User: What is the target, and where does the binder sit?

Advisor: It is KdsC, a bacterial 3-deoxy-D-manno-octulosonate 8-phosphate phosphatase. The site is mostly helical, with a hydrophobic patch bordered by charged side chains and loops. All structures and binding effects here are predicted, not measured.

User: The target sequence is MDRKLKEKLSAIKLFICDIDGVLTDGAFIKSTSGEELRSFNALDGVGFVILRLLELNIKTAWITGRESATTTLRAKELQIDDIYNGVIRKIDAYDDLKKKYNIQDNEICFIGDDIIDIPILEKVGFAVTVPNAPKYIADYVHHTTTLVGGSGAVREVIDMLIESRGDYKKYLDKLLKELR

The starting minibinder, 75 residues long, is SDGSAEAEALRKEVIRLGIMLMLFLAMGRLDVDLVDQFVAAVSRMTEEQKQRLEGRFRLDDKVEILQEKKRRASQ

Here is the predicted structure of the unmutated complex.
């Protein structure tokens, strides 16, 4: 890992994710009874579990402009620290999180995929987008993932965060011993 | 009271089951026998013991989620 990249990642105390197009591929399914369904990715889920179990002092938050009971349920399953559903301005949730954790912009990683995310992308210490985002979003980020949203993009970022803290294989070995 | 050896054995059991169940939930899976074992193990913990694991697990919240999923799987 490049030294400057490692320095940015190792400073991170809060990882914030957009939902649609980042944790999902951007699709959602509506039923005639008014239910909305989303397809979350298992690799991302396992990534959040590993991140929590390693206790690297990295808080997690999800911010979305859409209200979704399925998003809330998934976040509870993964023990996401903070969930902002139905937010009109994502920057307000971002500012609330900074106050809550008493942290600065350079201690925050955010992954987003659309124009509404740009105010946050321009502020954070590590700004990330996905290949399935509109091409102009890449002008506002430090990194574009190799994997697309809904297909492991968030897991890729989580693995980078873990690797910046030390030897990832040694961390995994400790967890594997606890499983035995 | 709880003895150091007994408390450590319970802690290791809850950690092992907790990791397995968290990984299963992340992958969209549920193992009813592991849920039952986990719920039983957590019920034997004091609040102090649960608090020591709060950073990794949220044991009461996890028990609630797992039991709800178990109930829905039986319908």
């Amino acid at each position: 890992m490049d030294r400057k990249l490692k320095e940015k990642l190792s400073a991170i105390k809060l990882f914030i994710c957009d939902i649609d197009g980042v944790l999902t591929d951007g699709a959602f399914i509506k039923s005639t009874s008014g239910e909305e369904l989303r397809s979350f990715n298992a690799l991302d889920g396992v990534g959040f579990v590993i991140l929590r179990l390693l206790e690297l002092n990295i808080k997690t938050a999800w911010i979305t402009g859409r209200e979704s009971a399925t998003t809330t349920l998934r976040a509870k399953e993964l023990q996401i620290d903070d969930i902002y559903n139905g937010v009109i301005r994502k920057i307000d949730a971002y500012d609330d999180l900074k106050k809550k954790y008493n942290i600065q912009d350079n201690e925050i990683c955010f992954i987003g995929d659309d124009i509404i995310d740009i105010p946050i992308l321009e502020k954070v210490g590590f700004a990330v987008t996905v290949p399935n985002a509109p091409k102009y979003i890449a002008d506002y980020v430090h990194h574009t993932t190799t994997l697309v949203g809904g297909s492991g993009a968030v897991r890729e970022v989580i693995d980078m965060l873990i690797e910046s803290r030390g030897d990832y294989k040694k961390y995994l070995d400790k967890l594997l011993k606890e499983l035995r | 009271s709880d003895g150091s050896a007994e408390a450590e054995a319970l802690r290791k059991e809850v950690i092992r089951l907790g990791i397995m169940l968290m990984l299963f939930l992340a992958m969209g899976r549920l193992d009813v026998d592991l849920v039952d074992q986990f719920v039983a193990a957590v019920s034997r913990m004091t609040e102090e013991q649960k608090q020591r694991l709060e950073g990794r697990f949220r044991l009461d919240d996890k028990v609630e989620i797992l039991q709800e999923k178990k109930r829905r799987a039986s319908q």

Each mutant carries swaps in the binder and is compared with the parent, the best design so far. What do Ser43Ala, Gly55Ser and Ile65Thr do?

Advisor: Ser43, in helix 2, has no lasting target contact. Gly55, in helix 3, hydrogen-bonds through its backbone to target Arg52, and Ile65, in helix 4, rests against target Lys76 and Glu77. Computed binding goes down, so the parent stays. Ala43 makes no contact, Ser55 bonds to target Glu55, and Thr65 only grazes Lys76. Lost packing may contribute, but the three effects cannot be separated.

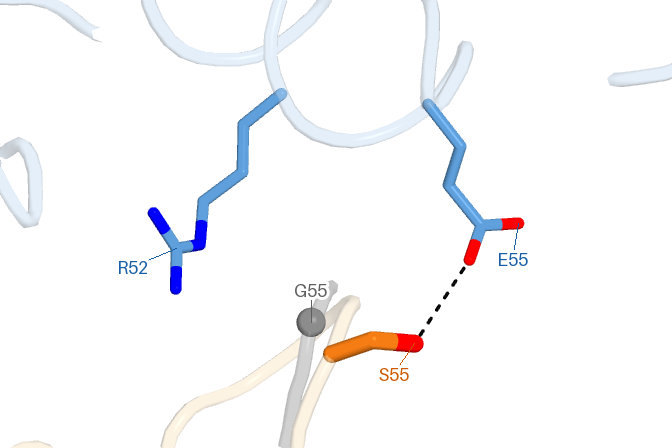
Gly55Ser near target Arg52 and Glu55, with the old side chain gray, the new one orange and target residues blue. Dashes in these pictures mark polar contacts in a single prediction; a bond that most other predictions lack is treated as absent in the text.

User: What about Ile19Phe with Arg56Ile?

Advisor: Ile19, in helix 1, nestles against target Leu53, Glu178 and Leu179. Arg56, in helix 3, bonds to the backbone of target Leu53 and forms salt bridges with target Glu55 and Glu178. The mutant scores far below the parent in the predictions. Its placement is too uncertain to read contacts from, though losing a positive charge between two acids is a plausible cause.

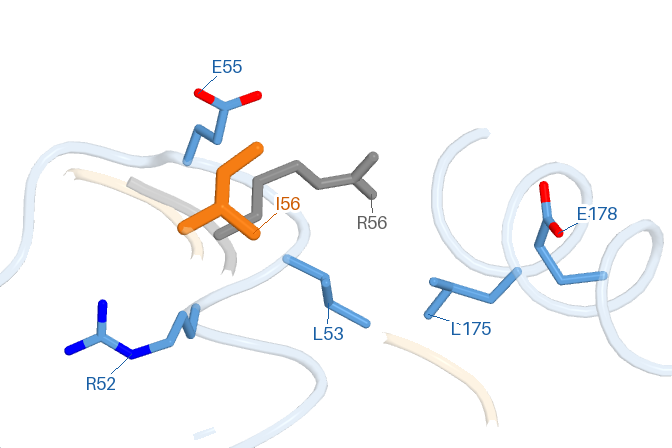
Arg56Ile near target Leu53, Glu55 and Glu178.

User: And Ile15Tyr with Ala26Gly?

Advisor: Both lie in helix 1. Ile15 touches target Glu178, while Ala26 fits against target Gly45 and Val46 and makes a backbone bond to target Arg74. The pair is expected to reduce affinity sharply. Tyr15 still reaches Glu178, but Gly26 keeps only the backbone bond, and binder residues 56, 57 and 62 each lose a contact. Glycine may both leave a gap and loosen the helix.

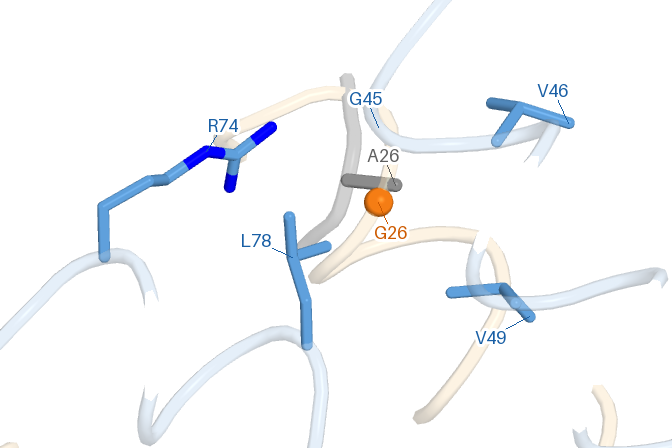
Ala26Gly near target Gly45, Val46 and Arg74.

User: How do Leu30Ile, Lys62Leu and Ile65Thr fare?

Advisor: Leu30, in a loop, has no regular contact. Lys62, in helix 4, bonds to the backbone of target Glu77 and touches target Gln79, and Ile65 meets target Lys76 and Glu77. Computed binding goes up, making this the new parent. Ile30 stays clear of the target, Leu62 skims Gln79, and Thr65 rests on Glu77. The binder's Met22 shifts from target Leu53 to Gln79, while its Glu54 and Arg58 gain backbone bonds to target Arg52 and Gln79. The binder may seat better overall, though no single swap can take the credit.

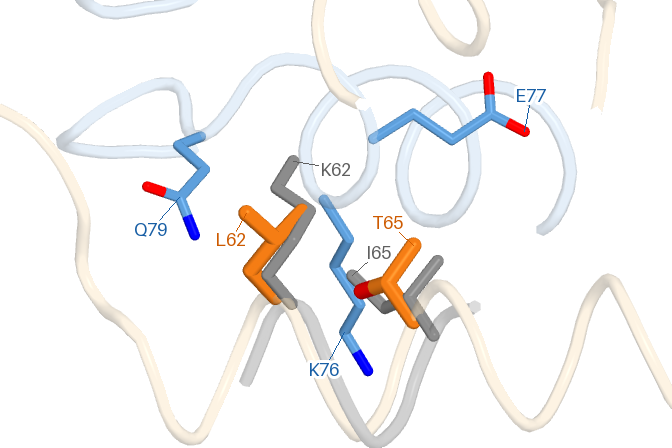
Ile65Thr and Lys62Leu near target Lys76, Glu77 and Gln79.

User: What happens with Ile19Val and Arg56Asn?

Advisor: Ile19 touches target Leu53, Glu178 and Leu179, and Arg56 bridges target Glu55 and Glu178. Predicted binding drops steeply. Val19 no longer reaches Leu179, and Asn56 makes just a hydrogen bond to Glu55. A short, neutral amide probably cannot replace arginine's reach and charge.

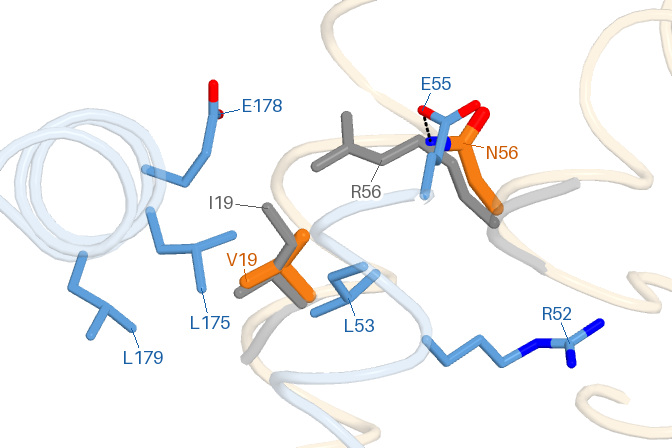
Arg56Asn and Ile19Val near target Leu53, Glu55, Glu178 and Leu179.

User: And Arg16Trp with Phe57Tyr?

Advisor: Arg16, in helix 1, lies against target Leu179, and Phe57, in a loop, against target Leu53. This mutant is predicted to score well below the parent. Both contacts survive, and Trp16 adds a bond to the Leu179 backbone. Binder Glu54 loses its bond to target Arg52, but the contacts hardly explain so large a fall.

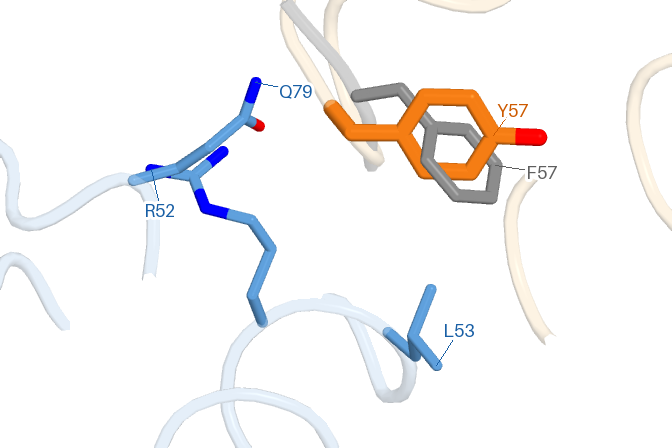
Phe57Tyr near target Arg52, Leu53 and Gln79.

User: What do Leu23Ile and Leu25Phe do?

Advisor: In helix 1, Leu23 covers target Val49, while Leu25 touches target Glu77 and makes a backbone bond to target Arg74. Computed binding goes down. Phe25 keeps both interactions, but Ile23 only brushes target Val46 and Val49. Branching closer to the backbone may suit this patch less well.

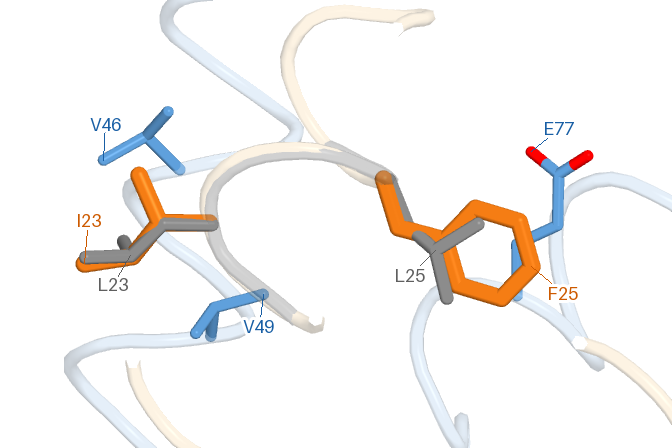
Leu25Phe and Leu23Ile near target Val46, Val49 and Glu77.

User: How about Arg58Phe with Leu62Phe?

Advisor: Arg58, in a loop, bonds to the backbone of target Gln79 and Ile80 and pairs with target Asp81, though it sits near positively charged target Arg52. Leu62 skims Gln79. The swaps are expected to reduce affinity. Both rings lean on Gln79, and Phe58 also on Arg52, but the salt bridge goes. Binder residues 54 and 56 lose their backbone bonds to Arg52, so the added bulk may displace its neighbors.

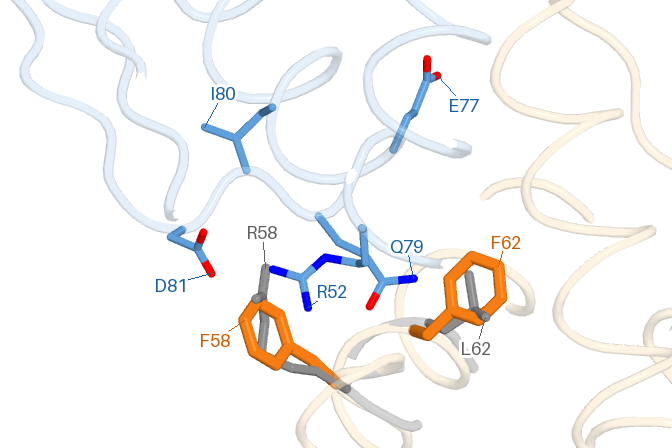
Arg58Phe and Leu62Phe near target Arg52, Gln79 and Asp81.

User: What of Ile15Glu, Arg56Gln and Lys69Phe?

Advisor: Ile15 touches target Glu178, Arg56 bridges target Glu55 and Glu178, and Lys69, in helix 4, pairs with target Glu77. Computed binding goes down a long way. Glu15 loses contact, Gln56 still lies against target Leu53 and Glu55, and Phe69 just grazes Glu77. Those salt bridges all vanish, and the binder turns more negative opposite acidic residues, which is the likely cost.

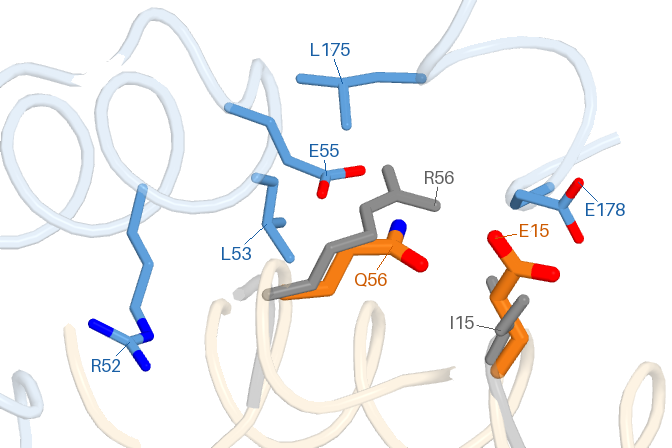
Arg56Gln and Ile15Glu near target Leu53, Glu55 and Glu178.

User: And Arg56Tyr with Thr65Glu?

Advisor: Arg56 pairs with target Glu55 and Glu178, and Thr65 rests on target Glu77. The modelled complex scores far below the parent. Tyr56 touches Glu55 without a salt bridge, and Glu65 puts a negative charge beside Glu77. Lost attraction and new repulsion probably both count.

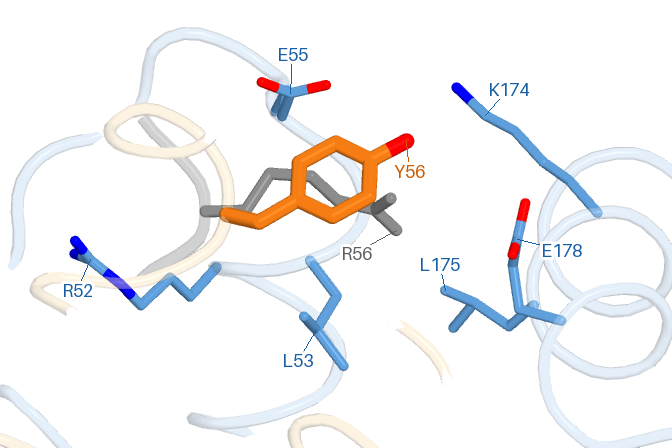
Arg56Tyr near target Arg52, Glu55 and Glu178.

User: What about Ile15His, Ile19Phe and Arg72Leu?

Advisor: Ile15 meets target Glu178, Ile19 meets target Leu53, Glu178 and Leu179, and Arg72, in helix 4, brushes target Leu73. Predicted binding goes down. His15 keeps its contact, Leu72 has none, and Phe19 additionally reaches target Val49 and Leu175. The wider contact leaves the decline unexplained. Since the ring can be accommodated, Arg56Ile looks the likelier cause of the earlier uncertain placement.

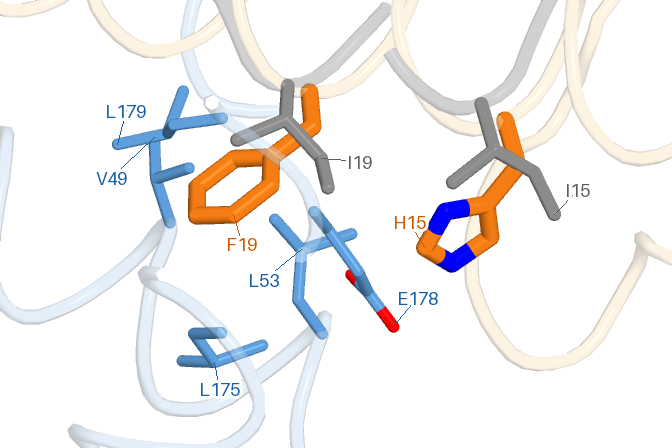
Ile19Phe and Ile15His near target Val49, Leu53, Leu175, Glu178 and Leu179.

User: How do Met20Tyr, Ala26Tyr and Met27Tyr fare?

Advisor: Along helix 1, Met20 touches target Leu179, Ala26 target Gly45, Val46 and Arg74, and Met27 target Val46. These swaps are expected to reduce affinity greatly. Tyr20 holds its contact, Tyr27 loses contact, and Tyr26 lies against target Ala42 and Val46. Binder residues 25 and 26 both lose their backbone bonds to Arg74, suggesting that a ring at 26 pushes the helix end away.

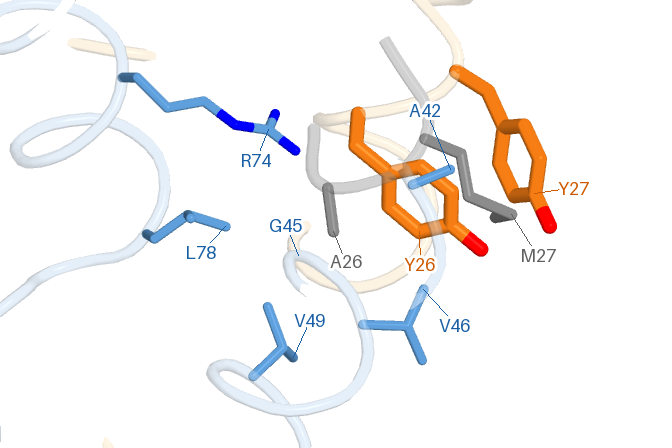
Ala26Tyr and Met27Tyr near target Ala42, Gly45, Val46 and Arg74.

User: And Arg58Met with Leu62Glu?

Advisor: Arg58 engages target Gln79, Ile80 and Asp81, while Leu62 skims Gln79. Computed binding falls heavily. Met58 only brushes target Arg52 and Gln79, losing even the backbone bond, and Glu62 makes little contact. The looser hold on this loop, or an acid near target Glu77, could be responsible.

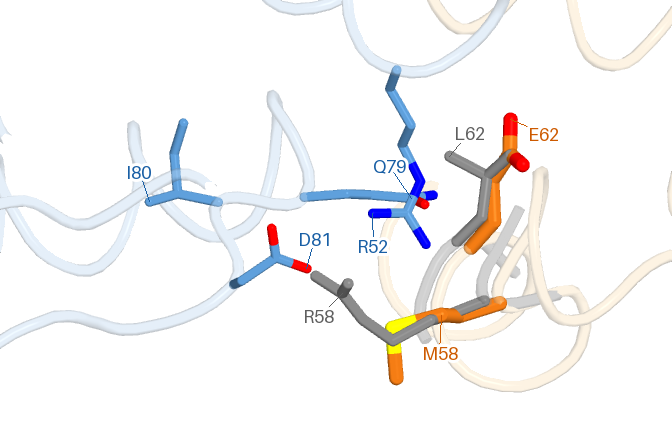
Arg58Met and Leu62Glu near target Arg52, Gln79 and Asp81.

User: What do Met22Ser and Arg58Asp do?

Advisor: Met22, in helix 1, touches target Val49 and Gln79, and Arg58 engages target Gln79, Ile80 and Asp81. Computed binding is about unchanged, and the parent stays. Ser22 still meets Val49, and Asp58 keeps only the backbone bond to Gln79. The salt bridge thus seems dispensable here, perhaps because repulsion from target Arg52 disappears with it.

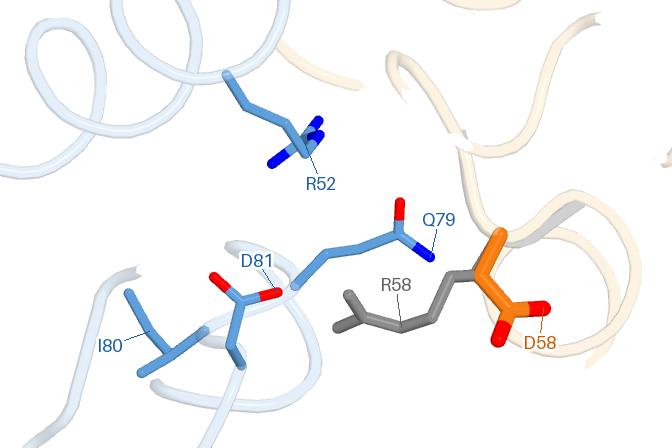
Arg58Asp near target Arg52, Gln79 and Asp81.

User: What about Glu54Arg with Gly55Ser?

Advisor: In helix 3, Glu54 makes a backbone bond to target Arg52, and Gly55 now lightly touches target Arg52 and Glu55. The pair is expected to enhance affinity, and this mutant becomes the parent. Arg54 keeps the backbone bond, and Ser55 hydrogen-bonds to Glu55. That bond and a more positive charge near target acids may help, though Ser55 made the same bond in the first mutant, which scored below its parent.

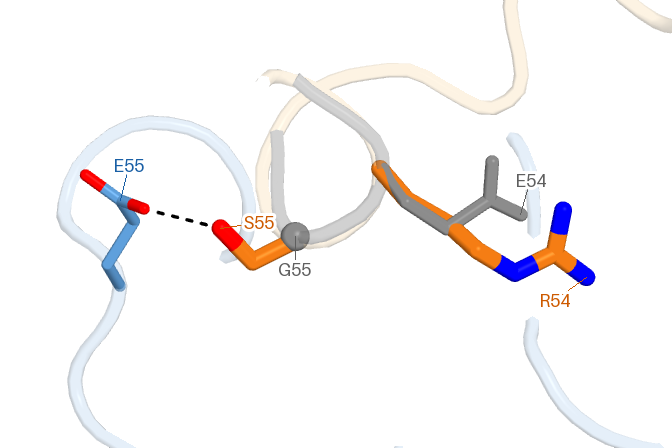
Gly55Ser and Glu54Arg near target Glu55.

User: Which design is best overall?

Advisor: That last mutant, which combines Leu30Ile, Glu54Arg, Gly55Ser, Lys62Leu and Ile65Thr. It is predicted to score far above the start, with a confidently modelled interface.

Its sequence is SDGSAEAEALRKEVIRLGIMLMLFLAMGRIDVDLVDQFVAAVSRMTEEQKQRLRSRFRLDDLVETLQEKKRRASQ

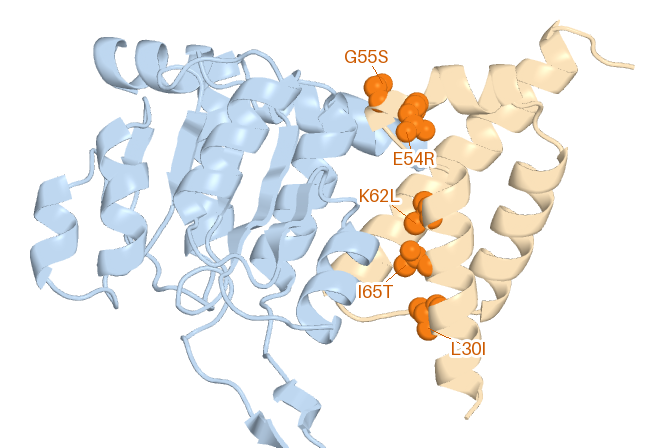
The final complex, with the target pale blue, the binder pale orange and side chains that differ from the start as orange spheres.

User: So what does this target want from a binder?

Advisor: The predictions favor a largely aliphatic face on helix 1: binder Ile15 and Ile19 against target Leu53, Glu178 and Leu179, and Leu23 on target Val49. Binder position 26 seems best as alanine, small enough to fit against target Gly45 and Val46 while the backbone bonds to target Arg74.

Around that core, they favor binder Arg56 between target Glu55 and Glu178, since every mutant replacing it fares far worse. Binder Arg54 and Ser55 do well beside it, as do Phe57 on target Leu53, Leu62 near target Gln79, and Thr65 and Lys69 at target Glu77. Binder positions 22 and 58 look more flexible.

They disfavor a neutral residue at binder position 56, glycine or a ring at 26, and acids at 15, 62 or 65, and no mutant adding an aromatic ring comes out ahead. Because the swaps all come in groups, each single-position preference remains an inference.